The target is a DUF4404 domain-containing protein from Gammaproteobacteria, and the sequence used here may represent only one domain of it. The site is a helical surface that mixes acidic, amide and hydrophobic side chains. The binder is a nanobody, and both chains are numbered sequentially rather than by an antibody scheme. All structures and outcomes below are computed, and none rests on a binding measurement.

Target sequence: MPKEKLQNSVTELKEHLESNEAVTSEDKVALQELTARLEMMMNGSTEHWEEGLMDELEKQVIQYEEAHPVIARVFNQIINTLNSMGL

Starting nanobody: QVQLQESGGGLVQPGGSLRLSCAASGSTSSIDRMGWYRQVPGKERELVATINIKGRTYFADSARGRFTISRGNAKNTVYLQMNNLKPEDTAVYYCWSRLEDSDEPGTWGQGTQVTVSS

The two are predicted to dock like this:
């Protein structure tokens, strides 16, 4: 369930990044890299999760809260799902 | 609708401490993340700290190590304990909250003034 929920959130994030004209090209590239890192970790062992990834995800919620609250909501869901998995 | 009410601000000498409180009311059952931002006149609002419903915290570098954040038993109240206050901490402090599944921006309180001065 948590891995499924996480994959659904990552898929939703990618959809919003493709459709949201207000997100800059630089931001899209950075966010696409972050989603790829999340997907790699989902396919590997949670014992090897990157140090600092949770802090990076928290920064995205803060960064997008006002201008792109849909993106912030998806990142918040990702954080909460990772927390339920022990992180 | 969620409404946020801050309290606990005031005037304090450098090195002193303050505890800010924020009480949420209204439709609070979906509140997930709460926190504190601050704003100095003429500058943009900046993050101080956040806490989610599971208790995970995040702090801006300027607050890390000096401030702690916690949530009350019912999870509708958030507290910011600020220790070893410096003149640079002078600002209006805003409580903030977001609902877990909302696509709307989070809710802000009206702010409480913290002044650190001798």
């Amino acid at each position: 369930m948590p891995k499924e929920k996480l994959q659904n959130s990552v898929t939703e994030l990618k959809e919003h990044l493709e459709s949201n004209e207000a997100v800059t090209s630089e931001d899209k590239v950075a966010l696409q890299e972050l989603t790829a890192r999340l997907e790699m970790m989902m396919n590997g062992s949670t014992e090897h999760w990157e140090e600092g990834l949770m802090d990076e995800l928290e920064k995205q919620v803060i960064q997008y809260e006002e201008a792109h609250p849909v993106i912030a909501r998806v990142f918040n869901q990702i954080i909460n799902t990772l927390n339920s998995m022990g992180l | 609708q969620v409404q946020l009410q801050e309290s606990g601000g005031g005037l304090v000498q450098p090195g002193g401490s303050l505890r800010l409180s924020c009480a949420a009311s209204g439709s609070t059952s979906s509140i997930d993340r709460m926190g504190w931002y601050r704003q100095v006149p003429g500058k943009e609002r900046e993050l101080v700290a956040t806490i989610n419903i599971k208790g995970r915290t995040y702090f801006a570098d300027s607050a890390r190590g000096r401030f702690t954040i916690s949530r009350g038993n019912a999870k509708n109240t958030v507290y910011l304990q600020m220790n070893n206050l410096k003149p640079e901490d002078t600002a209006v402090y805003y409580c903030w909250s977001r609902l877990e599944d909302s696509d709307e921006p989070g809710t802000w309180g009206q702010g409480t003034q913290v002044t650190v001065s001798s």

The site extends from target M54 to about N83, and the starting nanobody meets it with all three CDR loops and framework residue L47. Every substitution is in the binder, and each candidate is compared with the parent, the best design up to that point.

Candidate 1 carries R33->S, and its predicted binding is much weaker. In the parent, CDR1 residue R33 forms a salt bridge with target E58 and a hydrogen bond with target N76. Serine has neither the charge nor the reach to do both, and the variant cannot be placed reliably on the target. This single change suggests that R33 is an anchor.

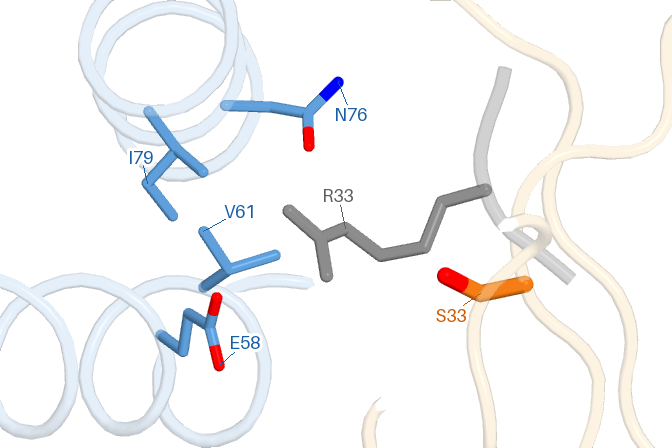
R33->S near target E58, V61, N76 and I79, with the old side chain gray, the new one orange and target residues blue. Dashes in these pictures mark polar contacts in a single prediction; the text counts only contacts that most of the models share.

Candidate 2 combines Y58->M, R98->A and G106->L and is predicted to be strongly deleterious. Binder Y58 in CDR2 lies against target D55, E58 and I62, while in CDR3, R98 pairs with target E65 and the G106 backbone hydrogen-bonds to the same glutamate. The variant's binding mode is unresolved. Losing the ring, losing the charge or crowding the backbone could each contribute.

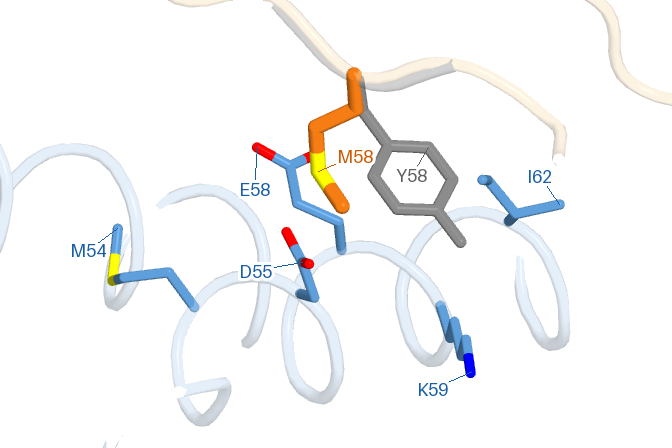
Y58->M overlaid on the parent's pose, near target D55, E58 and I62.

Candidate 3, with D32->E, W96->T and S102->Y, scores about level with the parent. Binder E32 keeps the hydrogen bonds to target N76 and N80. In CDR3, T96 gives up the tryptophan's contact with target E65, whereas Y102 spreads across target E65, P69, A72, R73 and N76, far beyond the serine's reach. The pose shifts, and binder R98 gains a salt bridge to target E66 but leaves R73 and N76. Gains and losses appear to cancel, and the parent is retained.

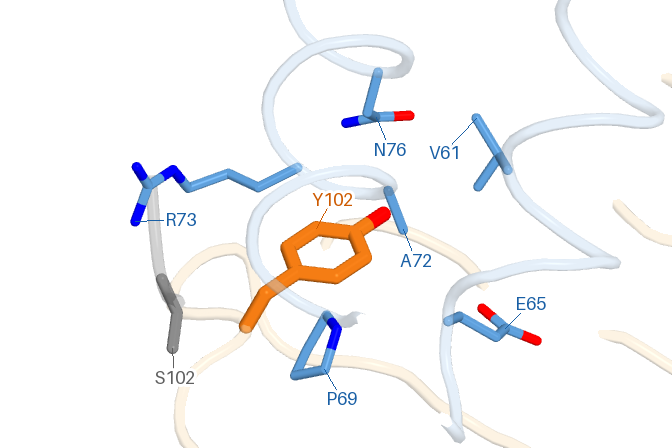
S102->Y among target E65, P69, A72, R73 and N76.

Candidate 4 introduces R33->T, R98->N and D101->Y, a set computed to be highly unfavorable. It removes the arginines that pair with target E58 and E65, along with the CDR3 aspartate that hydrogen-bonds to target Q77. No dependable pose emerges. Given candidate 1, the loss of R33 may be explanation enough.

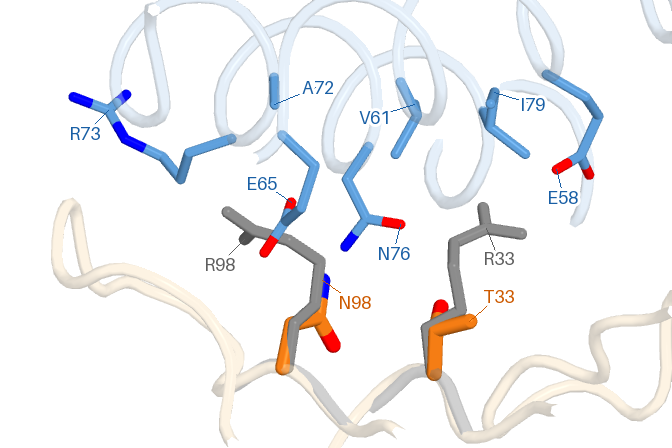
R98->N and R33->T overlaid on the parent's pose, near target E58, E65 and N76.

In candidate 5, the substitutions are N52->T, R56->S and R98->L, and predicted binding is far weaker. In the parent's CDR2, N52 hydrogen-bonds to target N83 and R56 rests against target M54 and N83. Shorter side chains may leave that end of the site uncovered, and leucine cannot form a salt bridge with target E65. The variant's placement is uncertain, so neither explanation can be singled out.

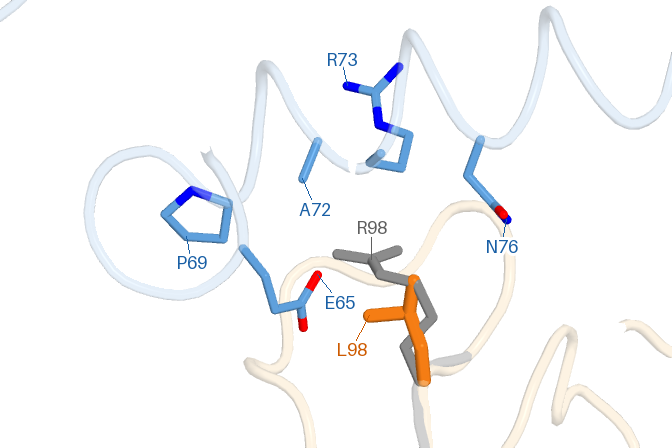
R98->L overlaid on the parent's pose, near target E65, R73 and N76.

Candidate 6, bearing T50->H, S102->N and P105->R, scores far below the parent. Binder T50 and S102 only graze the target, but P105 sits against target P69. Arginine replaces that compact ring with a flexible, charged chain, and histidine adds bulk near target E58. Either might disturb the fit, although the model yields no clear complex to confirm it.

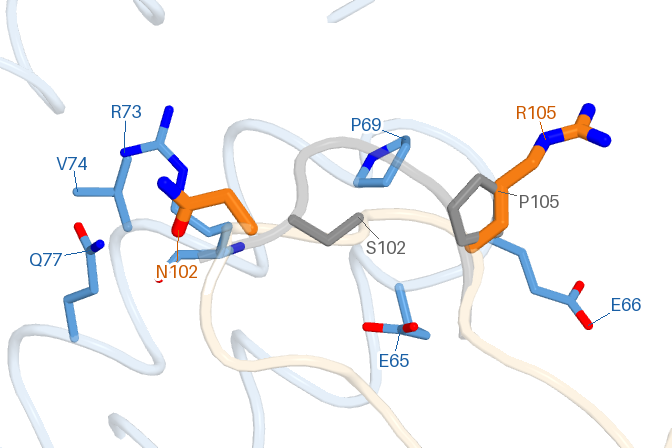
P105->R and S102->N overlaid on the parent's pose, near target E66, P69 and R73.

Candidate 7 carries T50->Y alone and is predicted to be deleterious. The CDR2 threonine makes only slight contact with target E58, and the tyrosine variant has no well-defined pose. Both larger residues tried here occur in weaker designs, suggesting that there is little spare room.

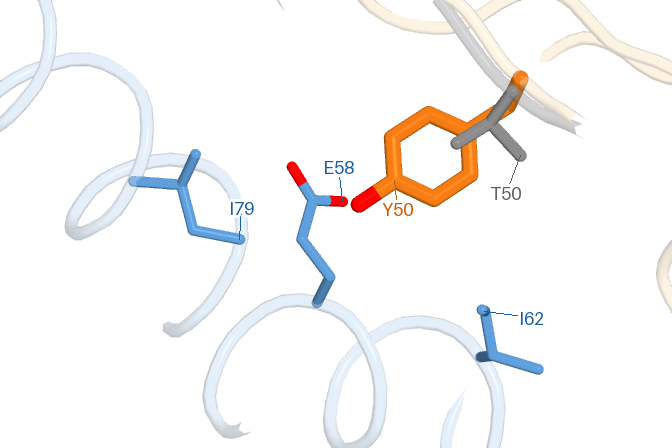
T50->Y overlaid on the parent's pose, near target E58, I62 and I79.

Candidate 8 combines D32->R, R33->Q and Y58->N, with much weaker predicted binding. Both binder residues that hydrogen-bond to target N76 are altered, and target E58 loses its salt bridge partner and its aromatic neighbor. The model does not settle on an arrangement. An arginine at position 32 evidently does not make up for these changes.

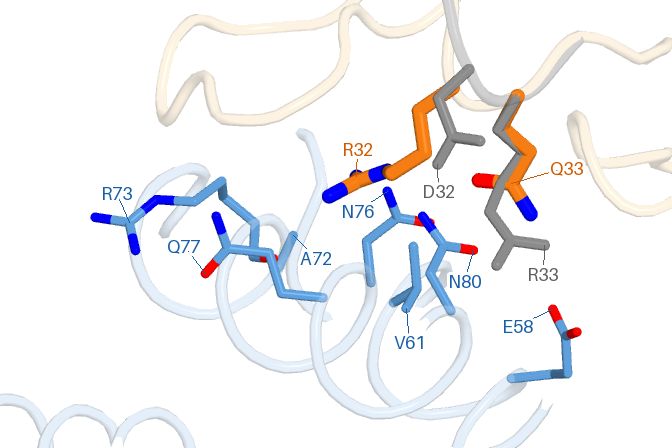
D32->R and R33->Q overlaid on the parent's pose, near target E58, N76 and N80.

Candidate 9 carries S102->Y alone, which is computed to be unfavorable. The serine brushes target P69 and R73, and the tyrosine variant is not docked with any certainty. The broad tyrosine contact in candidate 3 may therefore depend on the accompanying substitutions and shifted pose.

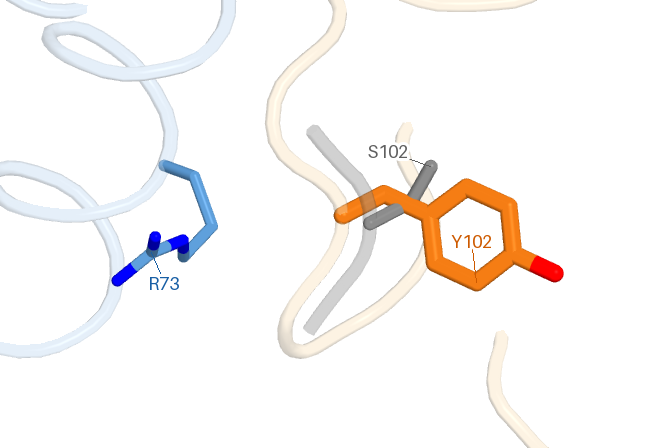
S102->Y overlaid on the parent's pose, beside target R73.

Candidate 10, with D32->H, R98->H and E104->R, scores well below the parent. Histidine is shorter than arginine and mostly uncharged, making it a poor salt bridge partner for target E65. The other changes alter the partner of target N76 and N80 and reverse a CDR3 charge near target P69. Without a trustworthy pose, their shares of the loss are unknown.

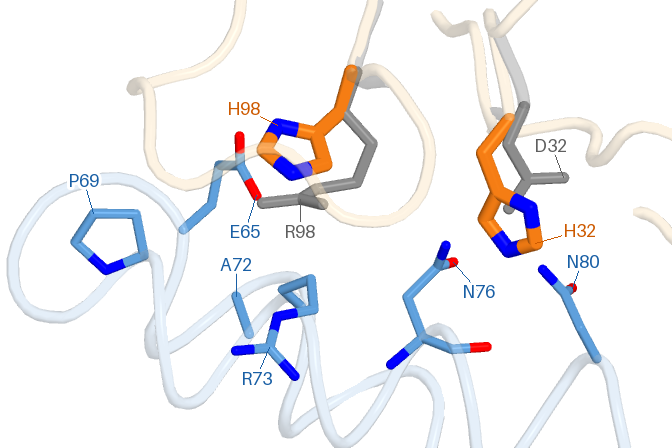
R98->H and D32->H overlaid on the parent's pose, near target E65, N76 and N80.

Candidate 11 introduces Y58->M, E100->D and P105->W and is predicted to be strongly deleterious. Binder E100 is peripheral, whereas Y58 and P105 lie against target I62 and P69, respectively. Disturbing those two contacts is a plausible cause, but the variant's orientation remains undetermined.

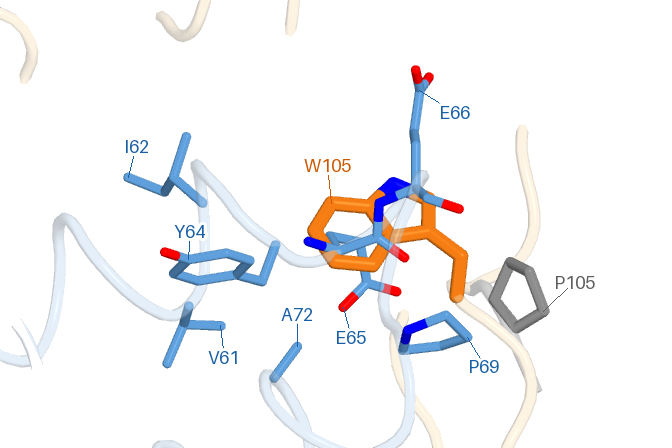
P105->W overlaid on the parent's pose, near target E65, E66 and P69.

Candidate 12 carries R56->F, and its predicted binding is stronger. The arginine lay against target M54 and N83, and the phenylalanine lies against target N83 and S84. Elsewhere, binder R33, W96 and R98 gain contacts with target N80, I62 and V61, respectively, while a few others lapse, including the hydrogen bond from binder D32 to target N76. The old arginine made no salt bridge, so a rigid, uncharged ring may cover this surface at a lower desolvation cost. This candidate becomes the parent.

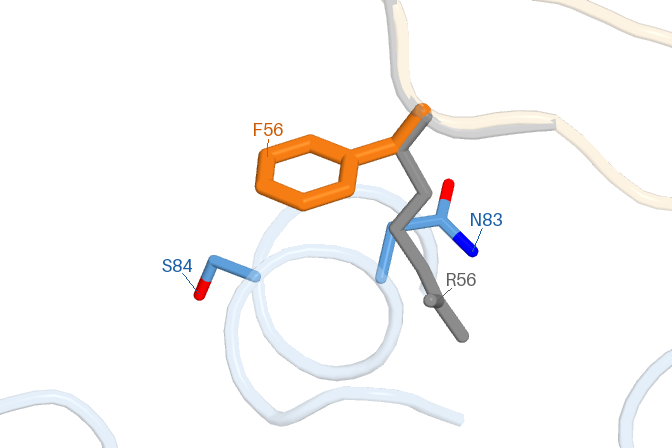
R56->F beside target N83 and S84, with the earlier binder overlaid on the new pose.

Candidate 13 combines N52->R, K54->F and R98->Y and scores above the parent. Binder N52, by now hydrogen-bonded to target N80, gives way to an arginine that pairs with target E58, hydrogen-bonds to N76 and lies along I79. Binder K54 had no stable contact, whereas F54 meets target M54, I79 and N83, a largely hydrophobic patch suited to an aromatic ring.

Binder Y98 keeps only a contact with target N76, giving up the salt bridge to E65. The pose shifts, however, and binder R33 takes over that glutamate while keeping target E58, and framework Y37 adds a hydrogen bond to E65. This handover may explain why R98 can be replaced here. The gain belongs to the three substitutions together, and all are carried into the new parent.

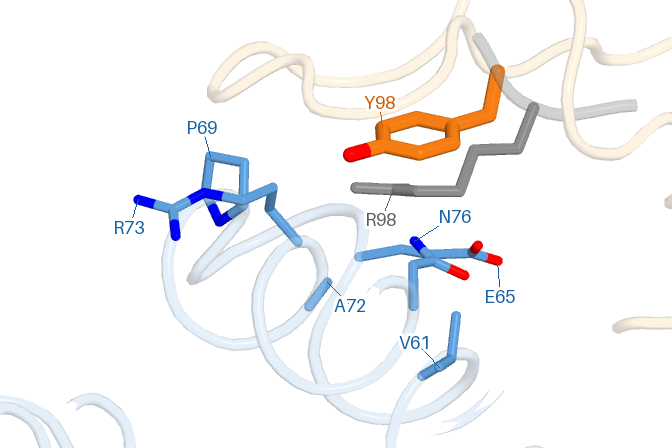
R98->Y near target V61, E65, A72 and N76.

Candidate 14, with E100->Y, D103->M and P105->I in CDR3, is computed to be highly unfavorable. Binder Y100 makes fuller contact with target N80, but M103 only rests against target R73, losing the aspartate's salt bridge and its contact with V70. Binder I105 leaves target P69, and D101 loses its hydrogen bond to target Q77. The loop appears to trade several specific interactions for little in return.

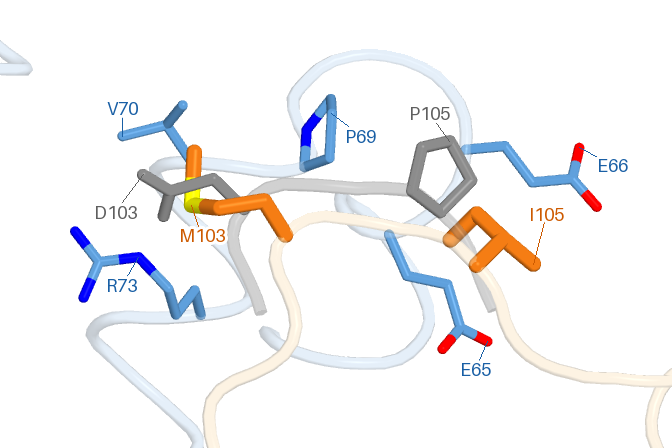
D103->M and P105->I near target P69, V70 and R73.

Candidate 15 carries D32->A and is predicted to be neutral. The aspartate's hydrogen bond to target N80 disappears, and alanine makes no lasting contact. That bond seems to add little, perhaps because water serves the same groups equally well. The parent keeps D32.

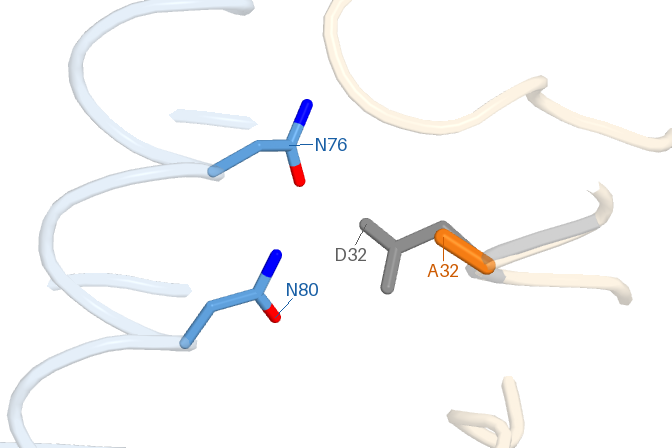
D32->A near target N76 and N80.

For candidate 16, bearing D32->L, Y58->T and P105->F, predicted binding is much weaker. Threonine is unlikely to cover target D55, E58, K59 and I62 as binder Y58 does, and phenylalanine replaces the proline facing target P69. No reliable complex is obtained. Since position 32 tolerates alanine, the other two changes are likelier causes, though leucine's bulk cannot be excluded.

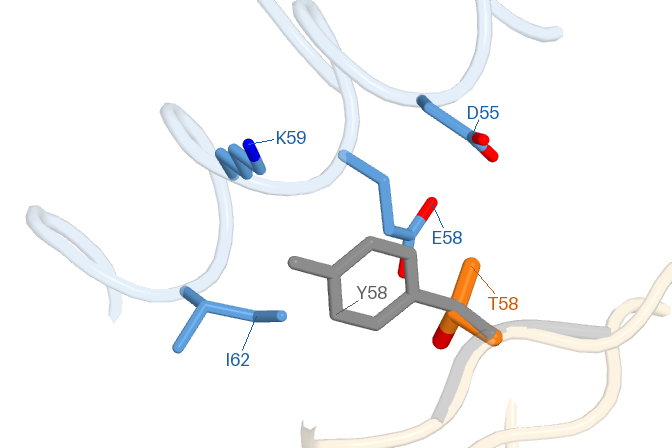
Y58->T overlaid on the parent's pose, near target D55, E58, K59 and I62.

Candidate 17 introduces R33->Y, R52->T and F56->Y and scores far below the parent. Binder F56 now lies against target M54, D55 and E58, and tyrosine adds only a hydroxyl to it. The other substitutions remove every salt bridge to target E58 and E65, which probably accounts for the lack of a defined pose.

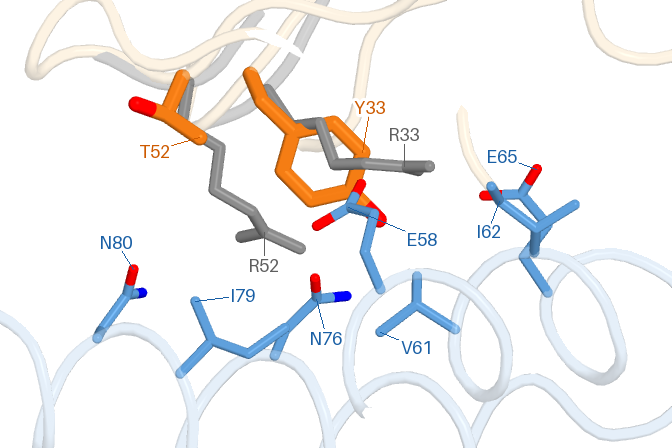
R33->Y and R52->T overlaid on the parent's pose, near target E58, E65 and N76.

Candidate 18 carries F54->I and is predicted to be strongly deleterious. The isoleucine contacts target N80 and N83 but misses target M54 and I79, both reached by the phenylalanine. Hydrophobicity alone therefore seems insufficient, and the length and flat face of the ring are likely to matter.

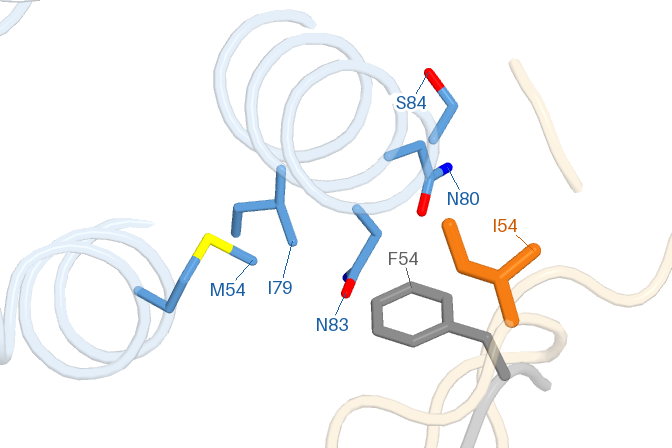
F54->I near target M54, I79, N80 and N83.

Candidate 19 combines D32->F, F54->L and D101->E, and predicted binding is far weaker. Like isoleucine, binder L54 misses target M54 and I79, lying instead against N83 and S84. Binder E101 loses the hydrogen bond to target Q77, and P105 leaves target P69. New contacts from binder F32 to target N76 and N80, and added hydrogen bonds from binder R52 and the F56 backbone, apparently do not compensate.

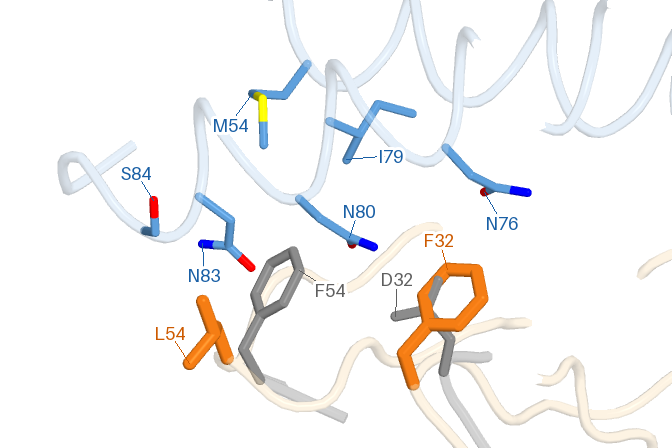
F54->L and D32->F near target M54, N76, I79, N80 and N83.

The best design overall is candidate 13, which differs from the start by N52->R, K54->F, R56->F and R98->Y. Its predicted binding is much stronger than that of the starting nanobody, and its modelled interface is moderately confident.

Final nanobody: QVQLQESGGGLVQPGGSLRLSCAASGSTSSIDRMGWYRQVPGKERELVATIRIFGFTYFADSARGRFTISRGNAKNTVYLQMNNLKPEDTAVYYCWSYLEDSDEPGTWGQGTQVTVSS

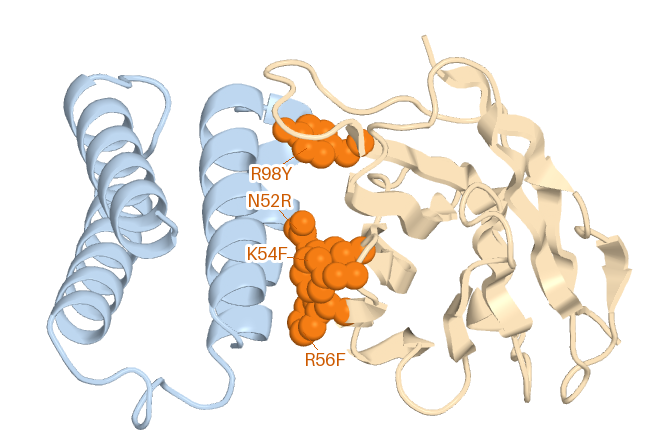
The final complex, with the target pale blue, the binder pale orange and side chains that differ from the start shown as orange spheres.

Against this target, the predictions favor long, positively charged side chains at the acidic center of the site. Binder R33 pairs with target E58 and E65, and R52 adds a second salt bridge to E58, with hydrogen bonds to these glutamates from binder Y37 and T50. They also favor aromatic residues in CDR2, namely F54 over target M54 and I79, F56 beside it, and Y58, which shares target I62 with framework L47. In CDR3, the favored design keeps D101 for target Q77, D103 for target R73 and P105 against target P69, although these positions, like Y58, are only changed in combination. Binder position 32 tolerates alanine, and position 98 accepts tyrosine in a design where other residues engage target E65. The predictions argue against removing R33, replacing F54 with an aliphatic residue, or placing a lone tyrosine substitution at binder position 50 or 102.